Reading a nanobody interface, substitution by substitution

The target is an activator of Hsp90 ATPase homologue 1/2-like C-terminal domain-containing protein, with this sequence: MELHQDIVRREVVLDADLDTAWSALASADGLQTWLAESVDVEIAPGAKGTITDHDGVVRDATVEEVVPGRRVALRWAASGHEPTVVDLTLEPLGDDRTRLVVVEVPAAVVHAVSTQLVIAGTSAFRGPALVAA

The binder is a nanobody that starts as: QVQLVESGGGLVQPGRSLRLSCAASGYTFGIFRSAWYRQAPGKQRELVASIWPFDTINYADSVKGRFTISRDNGKNTVYLQMNSLKPEDTAVYYCNVGRNRYWGQGTQVTVSS

Modelled complex:
């Protein structure tokens, strides 16, 4: 596996405690406030549906993991494109602040590493180097 | 609880500029889509500009090149810089955060000789 595959990593610090930040990941309505134009998939492990980004690109999506209060992982693909896995994680920072970390990786590499979310339409951003087992 | 307070509206002559501000309390704009909409009398509310997390920005064709949306996450404030104002820009301008979740009360912009 090449260490320089296109991994997109973004993070933002929210002025919100963990429970409030979790509400932005825990449901389709929450994700529509920041992630995408529309989210038509239940945020539950194994759920399938579609997510339409702010440019109107429709992606078929599967929710792969939900760790309540901490993490949502999505697998998605636009028509004719290879799938990626997107990982949304929350890190409490104290003082009613929470870090949201978003990582997207090609699905082909997901077996060796944890995965994180990419915001559609952003420039590619290389994340931390992956560690081979 | 999120409250949005718009300011910066007013009466100006064509060709002049205004800067609208939308200050949010109790929340960071760093995660949420934020936008400005406007509604002229007898017309439907229309999107003017939006800013998404990680700085993706969209503009209505009618304002592209004249208006600039920006945000200051440290102040939880979203701005709309409106240059080269025209009479057709006359409307109530509304701040919107979180898609359908939070709306301001609106601020009047009137562009007239």
């Amino acid at each position: 596996m090449e260490l320089h595959q296109d991994i997109v990593r973004r993070e933002v610090v929210l002025d919100a405690d963990l429970d409030t930040a979790w509400s932005a990941l825990a449901s389709a309505d929450g994700l529509q406030t920041w992630l995408a134009e529309s989210v038509d998939v239940e945020i539950a492990p194994g759920a399938k549906g579609t997510i339409t980004d702010h440019d109107g690109v429709v992606r078929d999506a599967t929710v792969e993991e939900v760790v309540p209060g901490r993490r949502v992982a999505l697998r998605w693909a636009a028509s004719g494109h290879e799938p990626t896995v997107v990982d949304l994680t929350l890190e409490p920072l104290g003082d009613d602040r929470t870090r949201l970390v978003v990582v997207e990786v090609p699905a082909a590499v997901v077996h060796a590493v944890s995965t994180q979310l990419v915001i559609a339409g952003t420039s590619a951003f290389r994340g931390p180097a992956l560690v081979a087992a | 609880q999120v409250q949005l307070v718009e300011s910066g509206g007013g009466l100006v002559q064509p060709g002049r500029s205004l800067r609208l501000s939308c200050a949010a309390s109790g929340y960071t704009f760093g995660i949420f889509r934020s936008a400005w909409y406007r509604q002229a009398p007898g017309k439907q509310r229309e999107l003017v500009a939006s800013i998404w997390p990680f700085d993706t920005i969209n503009y209505a064709d009618s304002v592209k090149g004249r208006f600039t949306i920006s945000r200051d996450n440290g102040k939880n404030t979203v701005y709309l810089q409106m240059n080269s104002l025209k009479p057709e820009d006359t409307a109530v301008y509304y701040c919107n955060v979180g898609r359908n979740r939070y709306w301001g009360q609106g601020t009047q912009v009137t562009v007239s000789s």

The site combines target strand residues (Arg10, Glu11, Val12, Leu14, Leu100, Val102), helical residues (including Thr20, Asp29, Gln32 and Thr33) and loop residues (including Ala16, Trp34 and His54). Numbering runs sequentially along each chain and follows no antibody scheme. Every complex described here is a computed model, and every binding outcome is a prediction drawn from such models. Each trial alters the best design so far, the incumbent, and is compared with it.

What does Phe32Leu/Thr56Ile/Gly98Asp do to the starting design? Predicted affinity decreases sharply. In the incumbent, Phe32 in CDR1 rests on target Thr33, Thr56 in CDR2 meets target His54, and Gly98 in CDR3 grazes that same threonine. An aspartate could be awkward so near the interface, but the variant has no reliable pose in which to check. The starting design stays.

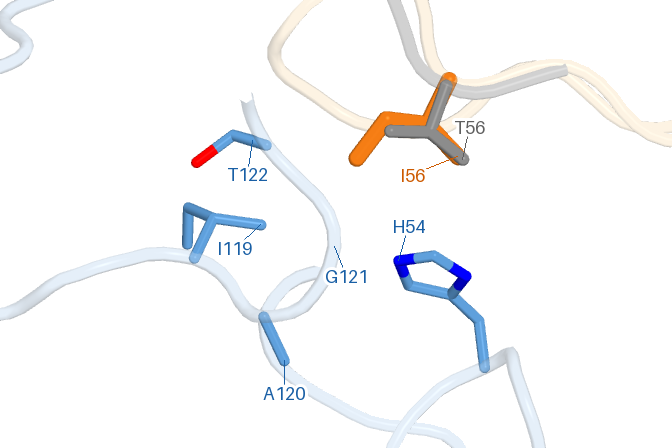
Thr56Ile laid onto the earlier pose near target His54, with the old side chain gray, the new one orange and target residues blue. These views use one predicted model apiece and draw its polar contacts as dashes; the text counts only contacts that most of the models share.

How does Phe32Gln/Trp52Phe/Arg99Lys fare? Predicted binding is reduced. The incumbent's Trp52 lies against target Trp34, Ala36 and His54, while its Arg99 forms a salt bridge with target Glu37. The variant shrinks one ring, trades another for an amide and keeps the positive charge. Its placement is too uncertain to say which matters, and it is dropped.

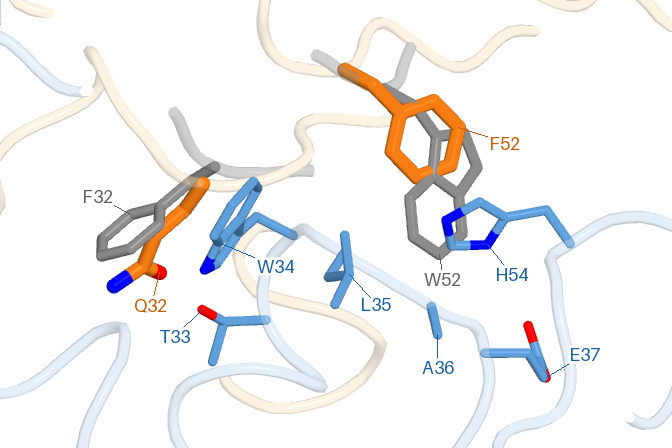
Trp52Phe and Phe32Gln, with target Thr33, Trp34, Ala36 and His54.

What about Gly26Ser/Ile31Val/Arg99Tyr? The predicted effect is strongly negative. Binder Gly26 has no steady partner, but Ile31 sits among target Leu14, Trp34 and Leu100. Valine may fill that hydrophobic patch less well, and tyrosine cannot form the salt bridge to target Glu37. Without a dependable pose these remain guesses, and the incumbent stands.

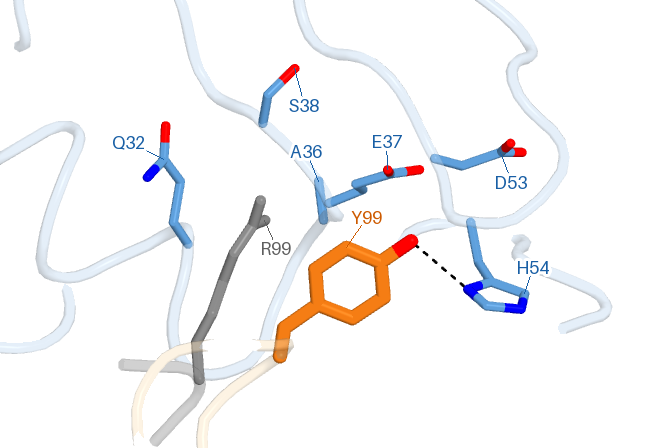
Arg99Tyr, with target Gln32, Ala36, Glu37 and Ser38.

What happens with Pro53Val alone? Predicted affinity increases. Both proline and valine at this CDR2 position touch target Trp34, so the contacts do not explain the gain. Removing the proline ring may let the loop settle more comfortably while keeping a small nonpolar side chain. Val53 is carried forward.

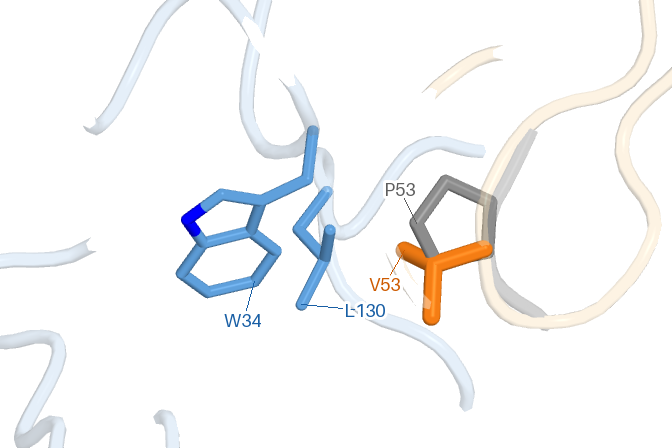
Pro53Val, with target Trp34 and Leu130.

And Phe54Trp, one position along? Predicted binding is improved. The incumbent's Phe54 lies over target Arg10, Glu11, Val12 and Leu130. Tryptophan keeps the first three, exchanges Leu130 for Trp34 and Val102, and hydrogen bonds to the backbone of Glu11. Its larger ring carries an NH donor that phenylalanine lacks, which plausibly suits a strand offering both nonpolar surface and exposed backbone. Trp54 joins the incumbent.

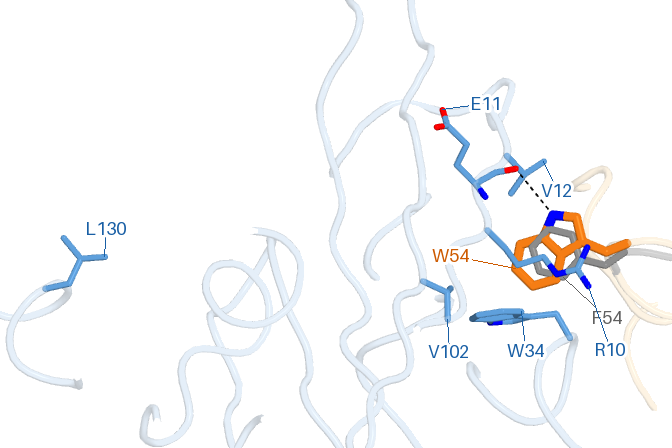
Phe54Trp, with target Arg10, Glu11, Val12, Trp34 and Val102.

Where does Tyr27Trp/Phe29Arg/Thr56Ser lead? Predicted affinity falls steeply. In the incumbent's CDR1, Tyr27 touches target Thr20, and Phe29 covers target Ala16, Thr20 and Ala24. These small, uncharged side chains offer an arginine no charge partner, which may be the trouble. However, three residues change and no trustworthy pose emerges. None is kept.

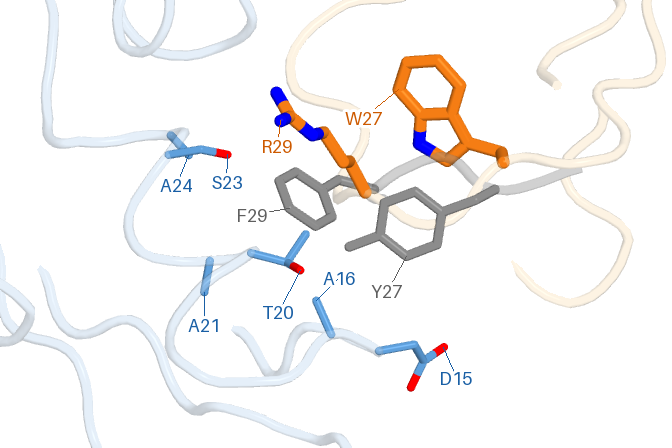
Phe29Arg and Tyr27Trp laid onto the earlier pose, with target Ala16, Thr20 and Ala24.

What comes of Ile31Pro/Phe32Leu/Arg33Met in CDR1? Predicted binding is greatly reduced. Binder Pro31 keeps target Leu14 and Trp34 but loses Val12, and Leu32 still meets target Thr33. Met33 preserves the backbone hydrogen bond to that threonine but gives up the salt bridge Arg33 makes to target Glu37 in this incumbent. Binder Trp54 also loses its packing against target Glu11. Thinner packing, the lost charge and a proline-constrained loop could all contribute, and the variant is set aside.

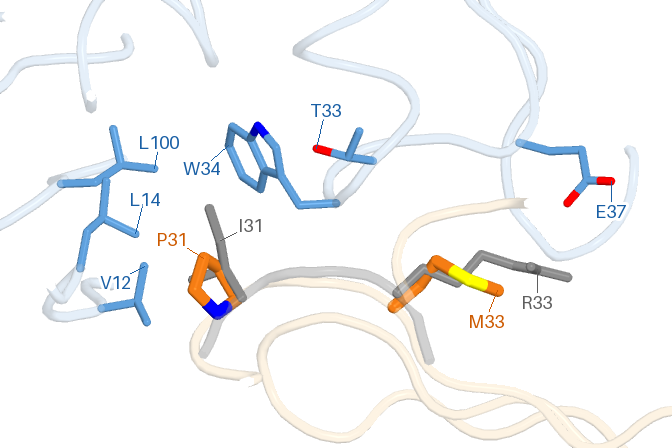
Ile31Pro and Arg33Met, with target Val12, Leu14, Thr33, Trp34 and Glu37.

How does Tyr27Glu/Thr28Leu/Ile31Leu compare? The predicted effect is positive. Binder Glu27 touches target Ala16 as well as Thr20. Thr28 has no steady contact in the incumbent, whereas Leu28 reaches target Leu14 and Thr20. Leu31 retains target Leu14 and Trp34 and trades Val12 for Leu100. Two leucines around the target's Leu14 may outweigh the contacts that binder Phe29 and Trp52 give up, though no substitution can take the credit alone. All three are carried forward.

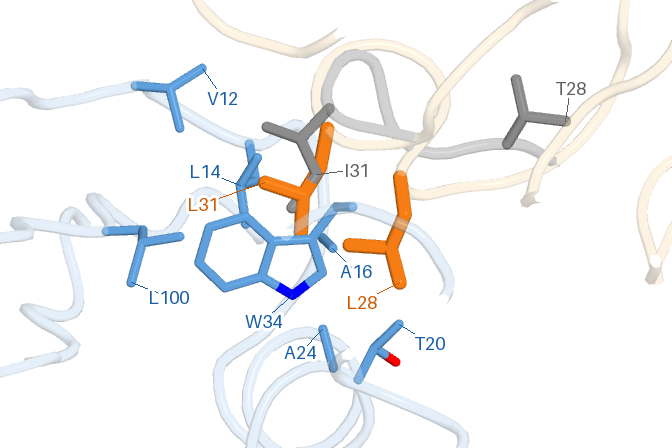
Ile31Leu and Thr28Leu, with target Leu14, Thr20, Trp34 and Leu100.

What is the result of Arg33Tyr/Trp54Leu/Gly98Ser? Predicted affinity decreases greatly, and the pose shifts. Of the tryptophan's partners, binder Leu54 keeps only target Val102. Tyr33 meets target His54 but loses the backbone bond to target Thr33, while Ser98 makes its own hydrogen bond to that residue's backbone. Binder Trp52 also leaves target Trp34 and Ala36. The new contacts apparently cannot repay these losses, so the incumbent remains.

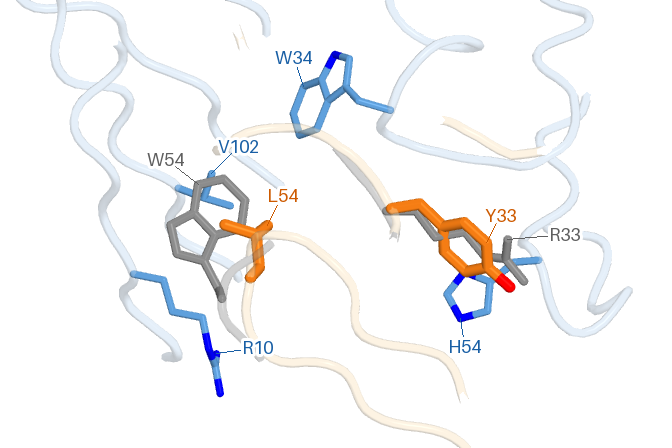
Trp54Leu and Arg33Tyr, with the old binder laid onto the new pose beside target Arg10, Trp34, His54 and Val102.

What should we expect from Leu28Tyr/Phe32Leu/Trp54Asp? Predicted binding drops a long way. Aspartate might seem a partner for target Arg10, but it cannot cover Val12, Trp34 and Val102 as the binder's tryptophan does. Tyrosine may also fit poorly against target Leu14. The model cannot place this variant with confidence, so both ideas are inferences, and nothing is adopted.

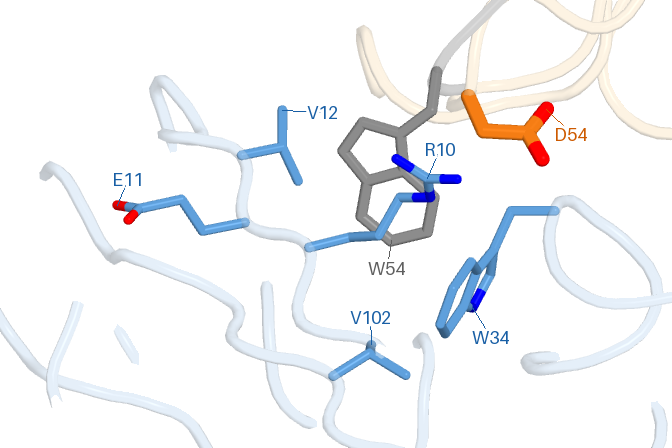
Trp54Asp laid onto the earlier pose, with target Arg10, Glu11, Val12, Trp34 and Val102.

Does Trp52Leu/Thr56Val/Gly98Pro change the picture? The predicted effect is heavily negative. Binder Trp52 touches target Trp34, Ala36, Glu37 and His54, and leucine keeps only His54. Val56 moves from that histidine to target Val131, while Pro98 skims target Thr33 much as glycine does. Elsewhere, binder Trp54 loses target Val12 and binder Arg101 loses target Thr33. The damage is spread out, with no single clear cause, and the incumbent holds.

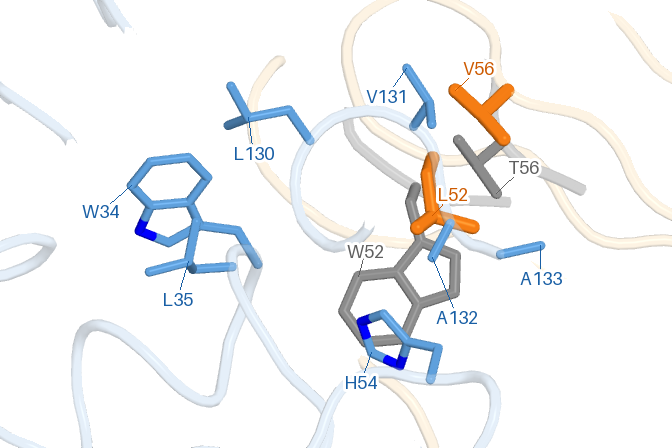
Trp52Leu and Thr56Val, with target Trp34, His54 and Val131.

What does Arg99Leu do by itself? Predicted binding is essentially unchanged. Leucine still lies against target Gln32 and Glu37 but cannot make the arginine's hydrogen bond to the Glu37 backbone. Meanwhile, binder Arg101 gains a bond to the backbone of target Asp29. A positive charge at binder position 99 therefore seems dispensable here, although the incumbent keeps it.

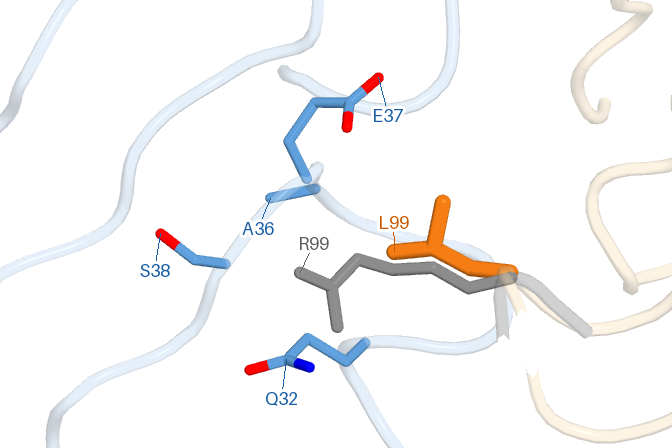
Arg99Leu, with target Gln32 and Glu37.

And Phe32Leu on its own? Predicted affinity stays about level. Leucine rests on target Thr33 as phenylalanine does, and binder Arg101 again bonds to the backbone of target Asp29. This contact appears not to need a ring, which suggests that the other substitutions drive the losses in the earlier trials containing Phe32Leu. The incumbent retains Phe32.

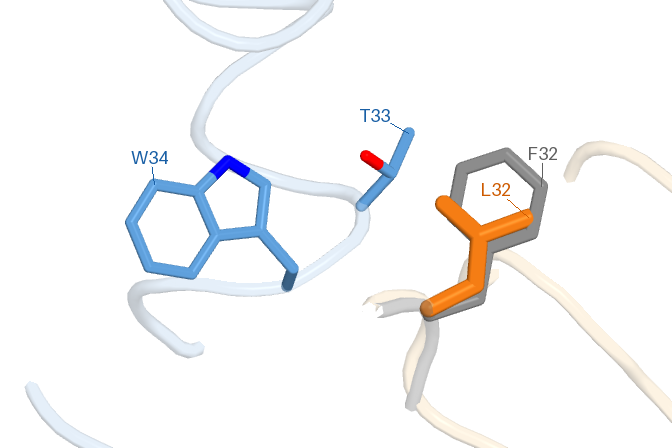
Phe32Leu, with target Thr33 and Trp34.

How does the design respond to Leu28Gly/Leu31Ile/Gly98Arg? Predicted affinity decreases markedly, and no convincing pose is found. Glycine removes the side chain that meets target Leu14 and Thr20, and arginine adds bulk and charge close to target Thr33. Isoleucine at binder position 31 has served in earlier incumbents, so the other two are likelier causes. The variant is discarded.

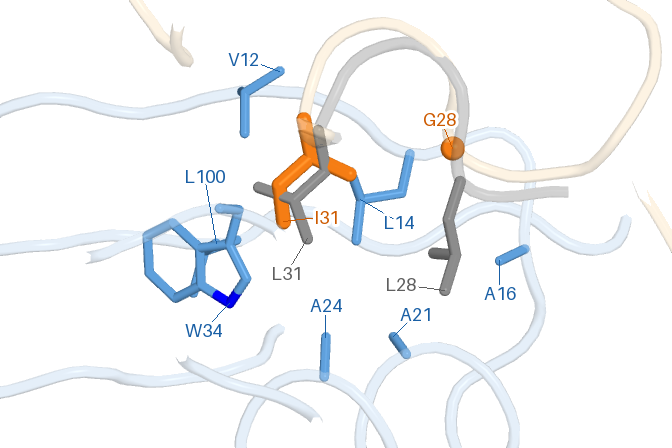
Leu31Ile and Leu28Gly, with target Leu14, Ala16, Trp34 and Leu100.

What follows from Thr56Met? The predicted effect is neutral. Methionine touches target His54, just as threonine does, and its longer side chain finds no further partner. The threonine hydroxyl thus seems to contribute little that methionine cannot replace. Thr56 stays in the binder.

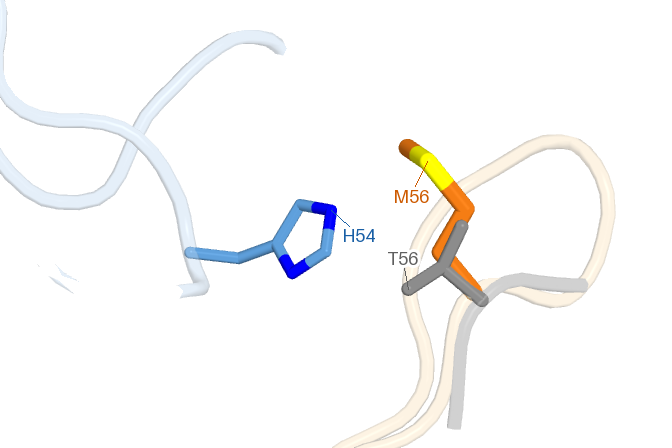
Thr56Met, with target His54.

Where does Phe32Tyr/Trp52Leu/Arg99Gly leave us? Predicted affinity increases. Binder Tyr32 stays on target Thr33, Leu52 keeps only target His54, and Gly99 merely brushes target Gln32 and Thr33. Elsewhere, binder Glu27 gains a hydrogen bond to target Thr20, Arg101 gains one to the backbone of target Asp29, and Arg33 meets target His54 as Thr56 leaves it. Removing two bulky side chains may let the loops seat better, but the trial cannot separate the three effects. It does show that Trp52Leu, earlier part of a large predicted loss, is acceptable in different company. This variant becomes the incumbent.

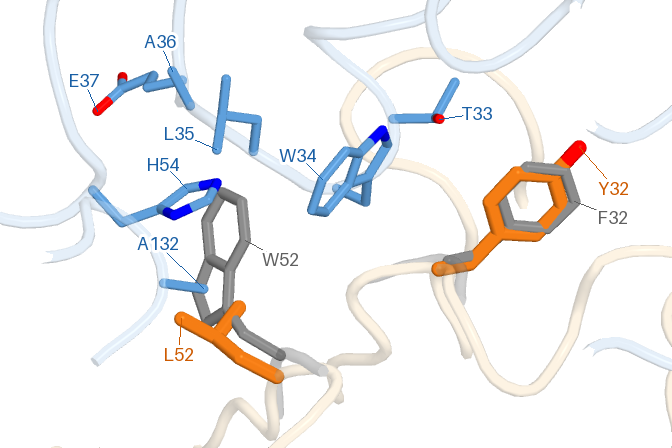
Trp52Leu and Phe32Tyr, with target Thr33, Trp34, Ala36, Glu37 and His54.

What difference does Glu27Gln make? Predicted binding holds roughly steady. Glutamine keeps the contacts with target Ala16 and Thr20 but loses the hydrogen bond to the latter, while binder Leu28 picks up target Ala16. Neither the charge nor that bond appears essential. The incumbent keeps Glu27.

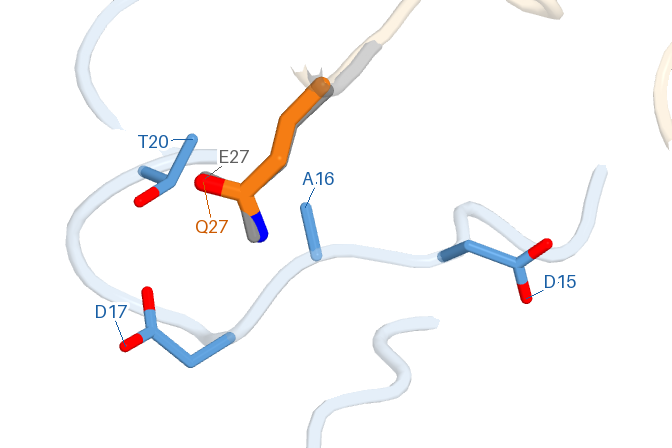
Glu27Gln, with target Ala16, Asp17 and Thr20.

What happens with Tyr32Trp/Trp54Ser/Gly99Tyr? Predicted binding is reduced, and the binder changes position. Its Trp32 stays on target Thr33, and its Tyr99 spreads across target Thr33, Trp34, Ala36, Glu37 and His54. Ser54, however, loses all the tryptophan's partners and touches only target Phe125. Binder Glu27, Leu31 and Arg33 also shed contacts. Broad new packing in CDR3 seems not to compensate, and the incumbent stands.

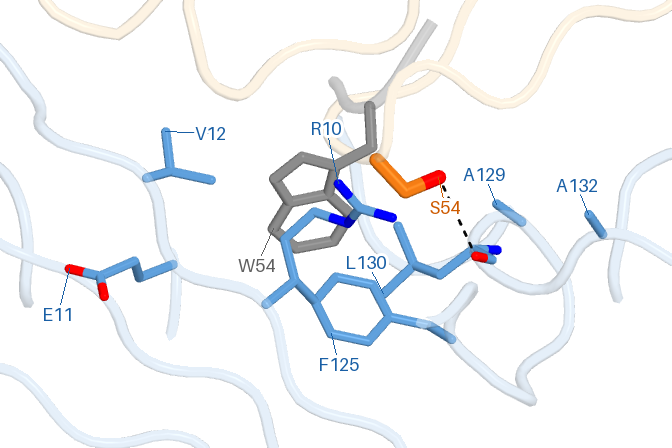
Trp54Ser, with target Arg10, Glu11, Val12 and Phe125.

The best design overall carries Tyr27Glu/Thr28Leu/Ile31Leu/Phe32Tyr/Trp52Leu/Pro53Val/Phe54Trp/Arg99Gly. Its interface is modeled with confidence, and its predicted binding is far better than that of the start.

Its sequence is: QVQLVESGGGLVQPGRSLRLSCAASGELFGLYRSAWYRQAPGKQRELVASILVWDTINYADSVKGRFTISRDNGKNTVYLQMNSLKPEDTAVYYCNVGGNRYWGQGTQVTVSS

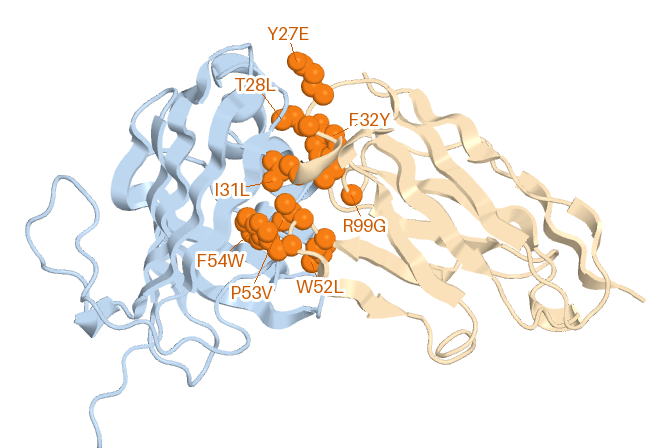
The whole final complex, with the target pale blue, the binder pale orange and the side chains that differ from the start as orange spheres.

So what does this target want? The predictions favor tryptophan at binder position 54, covering target Arg10, Val12, Trp34 and Val102 and bonding to the backbone of Glu11. Beside it they prefer valine to proline at 53, where the final model shows contact with target Val12. Both preferences rest on single substitutions. They also favor leucines at binder positions 28 and 31, against the hydrophobic patch around target Leu14, though these arrive as part of a group. Binder Arg33 and Arg101 hold the other side, through hydrogen bonds to the backbones of target Thr33 and Asp29.

Other binder positions look more tolerant: glutamate or glutamine at 27, phenylalanine, leucine or tyrosine at 32, and threonine or methionine at 56. Neither a large ring at 52 nor a positive charge at 99 is required in the best model. The predictions argue against shrinking Trp54, stripping or stiffening the nonpolar side chains of CDR1, and replacing Gly98. Each of those changes is tested only alongside others, so they are patterns to treat with caution whose individual costs remain unknown.